# Edits to an antibody Fv modelled against a MarR family protein

The target was a MarR family protein from Halobacteria.

Target sequence: MTEQRESRHDEGATADRATDVLSELGHETDREILMILVAESPLHIMDIARTADRHPITIDQTCARLYEHGQIHPVGRGLYEITDDGKRRIGDDSET

Starting Fv, with heavy (HC) and light (LC) chains each numbered sequentially: VH: EVQLVQSGAEVKKPGESLKISCKGSGYTFTNYWIGWVRQMPGKGLEWMGDIFPGSGGTTYSEKFKVQVTISADKSISTAYLQWSSLKASDTAMYYCARVNFPPGSFSQGYFDYWGQGTLVTVSS VL: DIVMTQTPLSLSVTPGQPASISCRSSQSVLNFYGIYQLHWYLQKPGQSPQLLIYKASNRASGVPDRFSGSGSGTDFTLKISRVEAEDVGVYYCSQELHPPLTFGQGTKVEIK

Predicted starting complex, target first:
């Protein structure tokens, strides 16, 4: 019943480091979702959240960003599949 | 500025096919879901289904899934509702409506702009 | 399917008086953000529906502040603090969290 909200810390102390950590976490989550969708597509956001073991809010926000960058697109309400651009990002980044 | 303009009223006989249209303007058509809503004479609103023109992905109400086809042509910013064989019980007003985003990832949107409606009359 | 039940189905109001419309959902319409996917639409006579309130309590652009939405759990209310002649029409609540998206039966508001 209760949803857990991730607290945002005050940025006054080390905004530059906080930005780096958030950027790294965002990039890692992006890759994680793209890898999941490469393996099985299309998937509902709740199935992605379960597979990634992450909160559905995190997945929803990441999917919005991936969609904005053309790397996934919705094929039903809450149902996503990876695009050719998303596959390209995974292929390029994972390798060599 | 956002507008949804629907095709004109139709008078049809049972068994005929029909395709009605909804043209969106004033926004990026491929970035928003378009829903279809039926209103039978003197009755309330019924959601029929949605389409995301950017991918062609659709979600149907089970009630309407085998009765109609929802499609879009993104090159002309137009969504369609189509019957292969009309019945007298299809007589109704049909609205298209835009879902005010966001991502469409799950039902966080609401219908913010509506077309003017297309009256479909099916009688023998 | 989530059933949306409106009461009353018809409401006759003296101009300038308040009006209140109840909407009850058969199950939760709360999303993972803690936001109710519960909306209100007004269909004025001869017109298309128009968005009035979204996410239980937010007024759509251009909607006068005499309209307010509230509620929690499965019970939601639309209030009009002072009904005006232009407020006549049929008011629908809707849930848009779980397909199929569903509407209440509508509440017809008229001036007496």
């Amino acid at each position: 019943m209760t949803e857990q909200r991730e607290s945002r810390h005050d940025e006054g102390a080390t905004a530059d480091r906080a930005t780096d950590v958030l950027s790294e976490l965002g990039h890692e989550t992006d890759r994680e979702i793209l890898m999941i969708l490469v393996a099985e597509s299309p998937l509902h956001i709740m199935d992605i959240a379960r597979t990634a073991d992450r909160h559905p809010i995190t997945i929803d926000q990441t999917c919005a960003r991936l969609y904005e960058h053309g790397q996934i697109h919705p094929v039903g309400r809450g149902l996503y599949e990876i695009t050719d651009d998303g596959k390209r990002r995974i292929g390029d980044d994972s390798e060599t | 500025e956002v507008q949804l303009v629907q095709s004109g009223a139709e008078v049809k006989k049972p068994g005929e096919s029909l395709k009605i249209s909804c043209k969106g303007s004033g926004y990026t058509f491929t970035n928003y879901w378009i829903g279809w809503v039926r209103q039978m004479p003197g009755k309330g609103l019924e959601w029929m289904g949605d389409i995301f023109p950017g991918s062609g992905g659709t979600t149907y109400s089970e009630k309407f899934k085998v009765q109609v086809t929802i499609s879009a042509d993104k090159s002309i910013s137009t969504a369609y509702l189509q019957w292969s064989s009309l019945k007298a019980s299809d007589t109704a007003m049909y609205y298209c409506a835009r879902v005010n985003f966001p991502p469409g990832s799950f039902s966080q949107g609401y219908f913010d702009y509506w077309g003017q409606g297309t009256l479909v009359t099916v009688s023998s | 399917d989530i059933v949306m039940t409106q009461t009353p189905l018809s409401l006759s109001v003296t101009p300038g008086q308040p009006a209140s419309i109840s909407c009850r959902s058969s199950q939760s319409v709360l999303n993972f953000y803690g936001i109710y996917q519960l909306h209100w639409y007004l269909q004025k006579p001869g017109q298309s529906p128009q968005l009035l309130i979204y996410k239980a309590s937010n007024r759509a652009s251009g909607v006068p502040d005499r309209f307010s939405g509230s509620g929690s759990g499965t019970d939601f209310t639309l209030k009009i603090s002072r009904v005006e002649a232009e407020d006549v029409g049929v008011y629908y609540c809707s849930q848009e969290l779980h397909p199929p998206l569903t509407f209440g039966q509508g509440t017809k508001v008229e001036i007496k």

All structures and outcomes were computational predictions, made without any laboratory measurement.

## LC p.Tyr33His

LC Tyr33, in CDR-L1, lay against target Ile57 and Asp60 and hydrogen-bonded to the aspartate. Under p.Tyr33His, the interface was predicted to become much weaker, and the starting design remained the running best. The mutant could not be placed reliably on the target. The shorter, more polar histidine probably could not both cover the isoleucine and reach the carboxylate.

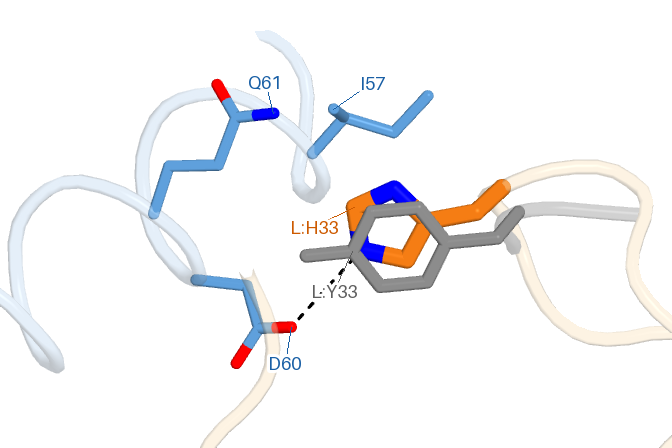
LC p.Tyr33His, with the old side chain in gray, the new one in orange, and target Ile57, Asp60 and Gln61 in blue. In every panel, a dashed line is a polar contact in that particular model; only those that persist from model to model count as bonds in the text.

## HC p.Thr58Tyr/p.Pro103Ile

HC Thr58 in CDR-H2 only grazed target Val75, as HC Pro103 in CDR-H3 did target Ala64. The mutant was predicted to bind more loosely than the running best and was dropped. Its position was too uncertain for contacts to explain the loss. Removing proline may have relaxed a useful loop shape, but neither edit was tested alone.

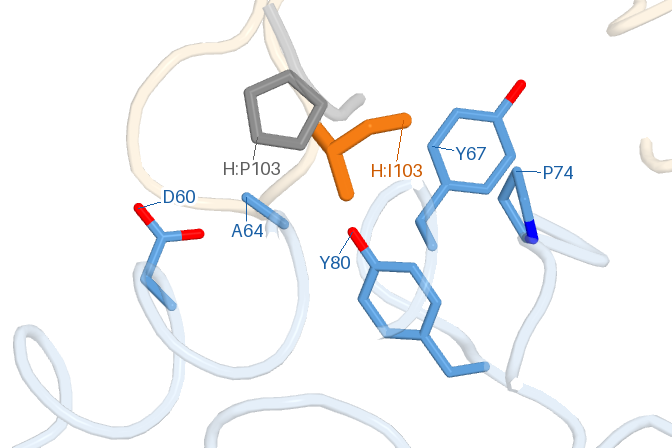
HC p.Pro103Ile with target Asp60, Ala64, Tyr67, Pro74 and Tyr80.

## HC p.Ser105Arg/p.Phe106Val

In CDR-H3, HC Ser105 hydrogen-bonded to target Asp60, and HC Phe106 rested on target Ile45 and Asp60. Adding p.Ser105Arg/p.Phe106Val made predicted binding tighter, and both edits were carried forward.

HC Arg105 made only marginal contact with target Asp60. HC Val106 still met target Ile45 and hydrogen-bonded through its backbone to target Asp60, while the HC Gly104 backbone gained a hydrogen bond to target Tyr80. Together the edits may have resettled the loop so that its main chain could engage the target.

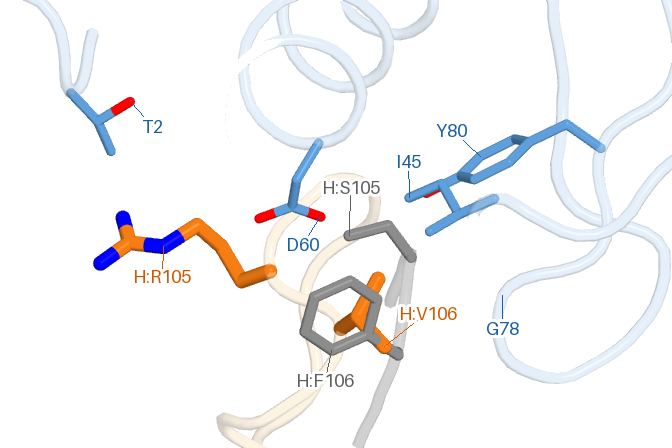
HC p.Ser105Arg/p.Phe106Val with target Ile45, Asp60, Gly78 and Tyr80.

## HC p.Asp50Trp/p.Gly104Lys

HC Asp50 in CDR-H2 formed a salt bridge with target Arg77, and HC Gly104 in CDR-H3 made the backbone hydrogen bond to target Tyr80. The predicted outcome was a large loss of affinity, and neither edit was kept. No dependable model of the complex emerged. Replacing the arginine's charge partner with a bulky indole was a plausible cause, although the lysine could also have disturbed CDR-H3.

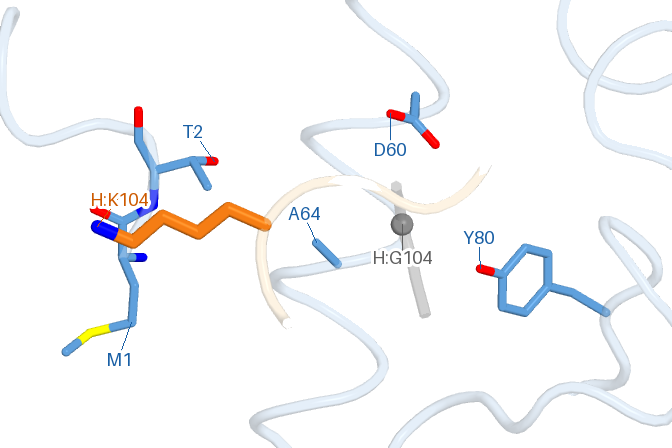
HC p.Gly104Lys, with the mutant overlaid on the earlier design's pose, beside target Asp60, Ala64 and Tyr80.

## HC p.Trp33Met

HC Trp33, in CDR-H1, sat against target Gly76 and Arg77. Under p.Trp33Met, the modelled interface became stronger, and this mutant became the running best.

Methionine kept both contacts, but its surroundings shifted. HC Val99 now met target Arg77, and HC Val106 met target Pro74 and Tyr80. HC Asn31 and HC Phe52 lost their contacts with target Tyr67, and HC Gly104 lost its bond to target Tyr80. The slimmer, flexible side chain may have let the target loop bearing Arg77 seat more closely against CDR-H3.

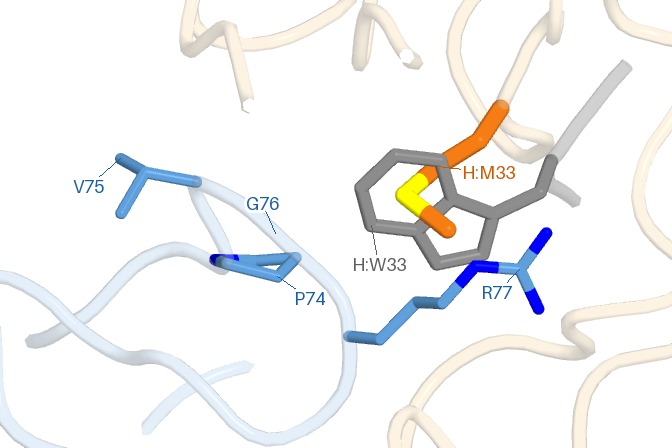
HC p.Trp33Met with target Pro74, Val75, Gly76 and Arg77.

## LC p.Leu101Tyr

LC Leu101, in CDR-L3, contacted target Arg77. The mutant was computed to be a tighter binder than the running best, which it replaced. LC Tyr101 lay against the same arginine, which also gained a hydrogen bond from the HC Gly109 backbone. An aromatic ring offers a flat, electron-rich face to a guanidinium group, so tyrosine probably held the arginine better than leucine had.

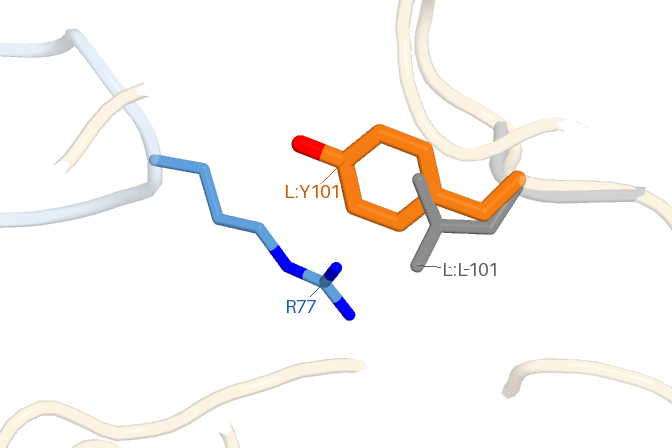
LC p.Leu101Tyr beside target Arg77, with the old binder overlaid on the new pose.

## HC p.Gly104Tyr/p.Val106Phe

In CDR-H3, HC Gly104 lightly brushed target Asp60 and Ala64, while HC Val106 leaned on target Tyr80. Adding p.Gly104Tyr/p.Val106Phe was predicted to tighten binding, and both edits entered the running best.

HC Tyr104 lay along the target helix at Ala64, Tyr67 and Glu68. HC Phe106 nestled among target Tyr67, Pro74 and Tyr80 and shared a main-chain hydrogen bond with target Gly78. The two rings probably buried more surface, though their contributions were not separated. The original HC Phe106 had faced target Ile45 and Asp60, so the restored residue occupied a different environment.

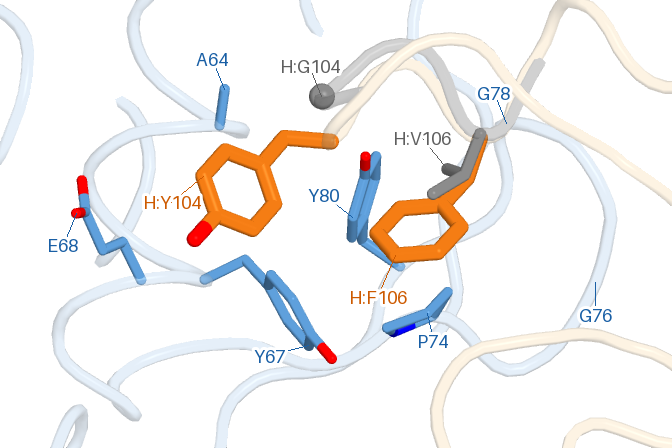
HC p.Gly104Tyr/p.Val106Phe with target Ala64, Tyr67, Glu68, Pro74, Gly78 and Tyr80.

## HC p.Phe52Ile/p.Thr59His

In CDR-H2, HC Phe52 covered target Pro74, and HC Thr59 skimmed target Val75, Gly76 and Leu79. For this pair, the prediction was a large loss of affinity, and the running best stood.

HC Ile52 contacted target Pro74 and Val75, and HC His59 met target Leu79, but HC Phe106 lost its main-chain bond to target Gly78. Aromatic rings stack well on proline, and losing that fit may have outweighed the added contacts. This mutant alone could not show which edit was responsible.

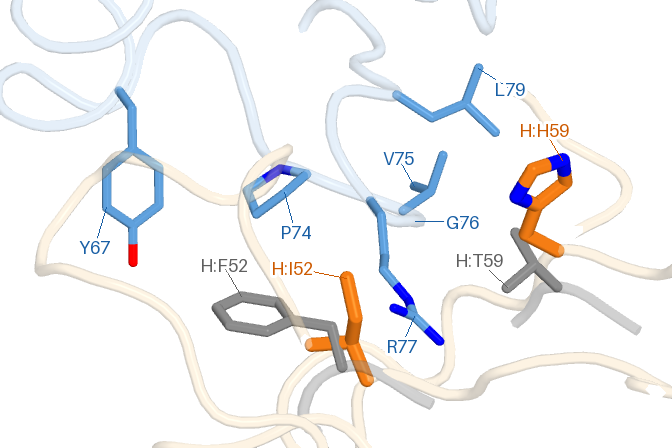
HC p.Phe52Ile/p.Thr59His with target Pro74, Val75, Gly76 and Leu79.

## HC p.Ser107Tyr

HC Ser107, in CDR-H3, made only glancing contact with target Ile45, Asp60, Arg77 and Gly78. Under p.Ser107Tyr, the predicted interface became neither clearly stronger nor weaker, and the edit was not retained. The tyrosine rested on target His44, Ile45 and Gly78. There appeared to be room for a ring, but the contacts did not explain why the extra packing brought no benefit.

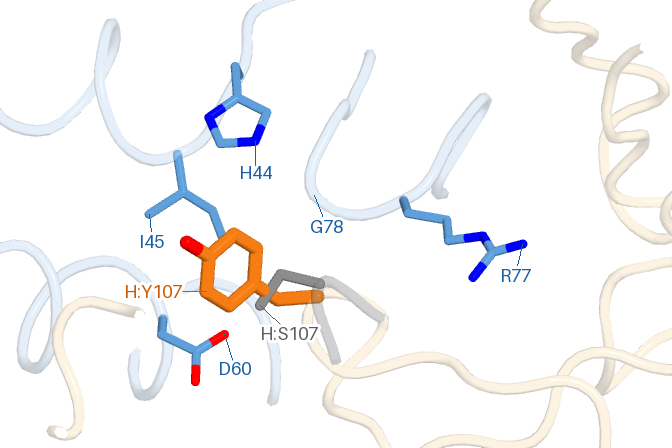
HC p.Ser107Tyr with target His44, Ile45, Asp60, Arg77 and Gly78.

## HC p.Tyr104Asn/LC p.Leu101 restored (p.Tyr101Leu)

HC Tyr104 in CDR-H3 spanned target Ala64, Tyr67 and Glu68, and LC Tyr101 in CDR-L3 flanked target Arg77. The mutant was modelled as a looser binder than the running best and was set aside.

HC Asn104 kept target Ala64 and Tyr67 but no longer reached Glu68, while LC Leu101 still touched target Arg77. The LC edit undid a change that had helped on its own, so it probably contributed. Reduced coverage of the helix may have added to the loss.

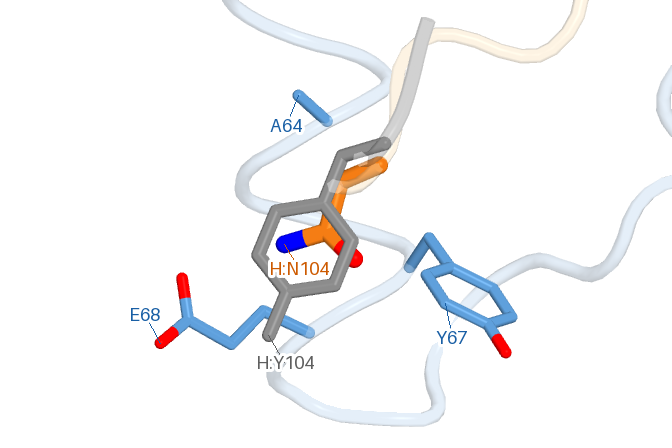
HC p.Tyr104Asn with target Ala64, Tyr67 and Glu68.

## HC p.Ser55Gln/p.Tyr104Trp

HC Ser55 in CDR-H2 abutted target His73 and hydrogen-bonded to the target Pro74 backbone, while HC Tyr104 lay on target Ala64, Tyr67 and Glu68. Adding p.Ser55Gln/p.Tyr104Trp made predicted binding weaker, and neither edit was kept.

HC Gln55 stayed against target His73 and made a backbone hydrogen bond to it, but the bond to target Pro74 was gone. HC Trp104 met target Ala64 and Tyr67 but, like asparagine, missed Glu68. Either loss could have mattered, and shape seemed to count for more than size in spanning the helix.

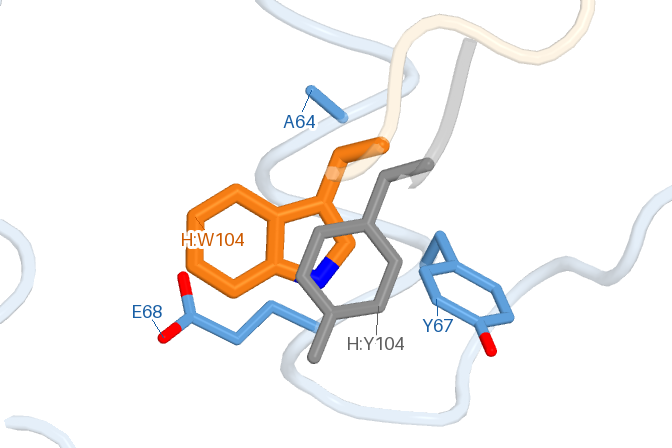
HC p.Tyr104Trp with target Ala64, Tyr67 and Glu68.

## HC p.Gly57Arg/LC p.Phe32Tyr

HC Gly57 in CDR-H2 scarcely reached target Val75, whereas LC Phe32 in CDR-L1 sat among target Ile45, Met46, Pro56, Ile57 and Asp60. The predicted outcome was a large drop in affinity, leaving the running best unchanged.

HC Arg57 lay on target Val75 and formed a salt bridge with target Glu81, but HC Ser55 lost its hold on target His73 and Pro74. LC Tyr32 retained only target Met46 and Pro56. The added hydroxyl may have fitted poorly in this mostly nonpolar patch, the arginine may have displaced CDR-H2, or both.

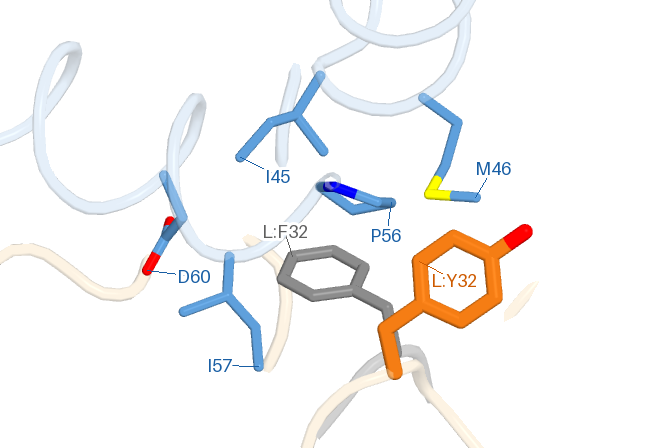
LC p.Phe32Tyr with target Ile45, Met46, Pro56, Ile57 and Asp60.

## HC p.Arg105Ser

In the running best, HC Arg105 in CDR-H3 formed a salt bridge with target Asp60 and lay against target Gln61. Under p.Arg105Ser, the modelled interface stayed about as strong, and arginine was retained. Serine hydrogen-bonded to target Asp60, while HC Tyr104 lost contact with target Tyr67. A neutral hydrogen-bond donor apparently served the aspartate about as well as a charged partner.

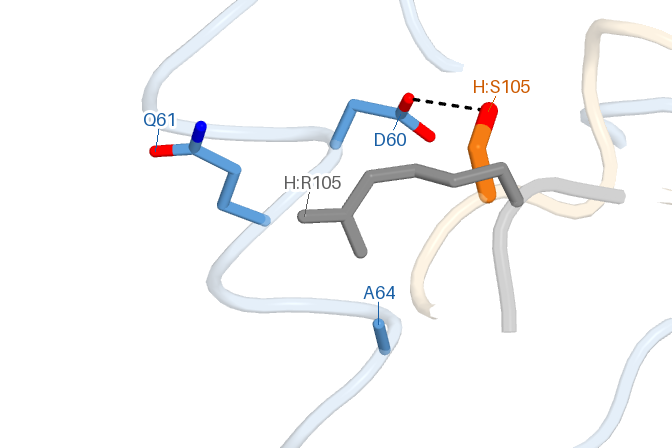
HC p.Arg105Ser with target Asp60, Gln61 and Ala64.

## HC p.Phe52Ile

HC Phe52, the CDR-H2 ring on target Pro74, was here replaced on its own. The mutant was predicted to bind far more loosely than the running best and was discarded.

HC Ile52 touched target Pro74, Val75 and Gly76. HC Met33 lost target Gly76, HC Tyr104 lost target Glu68, and HC Phe106 exchanged target Tyr67 for Ile45. This edit was therefore enough for a large predicted loss without HC p.Thr59His. In both mutants, the branched side chain seemed to seat the target strand differently from the flat ring, disturbing CDR-H3 contacts.

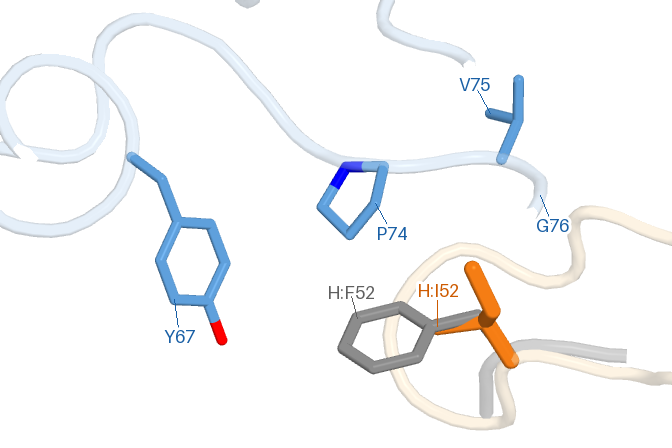
HC p.Phe52Ile with target Tyr67, Pro74, Val75 and Gly76.

## HC p.Asp50Ala/p.Phe101Tyr

Target Arg77 formed a salt bridge with HC Asp50 in CDR-H2 and rested against HC Phe101 in CDR-H3. For this pair, the computed outcome was a large loss of affinity, and the running best was kept. The mutant's placement on the target was unreliable. Both mutants lacking HC Asp50 fared very poorly, whether the replacement was large or small. This pointed to the lost charge, although each carried a second edit.

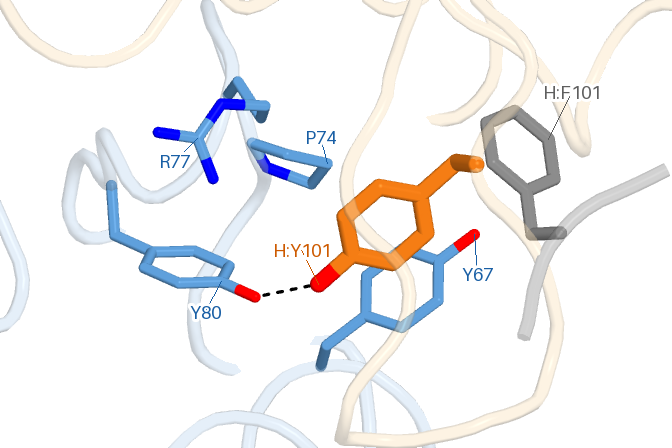
HC p.Phe101Tyr with target Tyr67, Pro74, Arg77 and Tyr80.

## The best design overall

The best design carried HC p.Trp33Met/p.Gly104Tyr/p.Ser105Arg and LC p.Leu101Tyr, with HC position 106 back at its original phenylalanine. Its interface was modelled with confidence, and it was predicted to bind far better than the starting design.

Final sequence: VH: EVQLVQSGAEVKKPGESLKISCKGSGYTFTNYMIGWVRQMPGKGLEWMGDIFPGSGGTTYSEKFKVQVTISADKSISTAYLQWSSLKASDTAMYYCARVNFPPYRFSQGYFDYWGQGTLVTVSS VL: DIVMTQTPLSLSVTPGQPASISCRSSQSVLNFYGIYQLHWYLQKPGQSPQLLIYKASNRASGVPDRFSGSGSGTDFTLKISRVEAEDVGVYYCSQELHPPYTFGQGTKVEIK

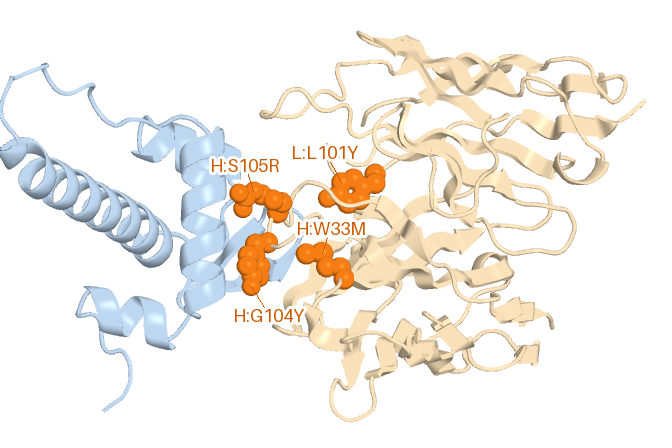
The whole final complex, with the target in pale blue, the binder in pale orange, and side chains that differ from the start as orange spheres.

## What the predictions favored

The predictions favored a binder that enclosed target Arg77 with acidic and nonpolar side chains. HC Asp50 and LC Glu96 supplied salt bridges, the HC Gly109 backbone added a hydrogen bond, and HC Met33, HC Val99, HC Phe101 and LC Tyr101 lined the site. Single edits supported methionine over tryptophan at HC 33 and tyrosine over leucine at LC 101.

Aromatic residues carried much of the remaining interface. The clearest cases were HC Phe52 on target Pro74 and LC Tyr33 on target Ile57 and Asp60. Paired edits gave less direct support for HC Tyr104 along the helix, HC Phe106 among target Tyr67, Pro74 and Tyr80, LC Phe32 on the patch around target Met46, and a small hydrogen-bonding serine at HC 55. HC 105 accepted arginine or serine, and HC 107 accepted serine or tyrosine.

The predictions argued against isoleucine at HC 52, histidine at LC 33 and, less directly, removing the acid at HC 50. They also gave little reward for extra contacts at the margins, and favored preserving the ring packing and the charge pairing around target Arg77.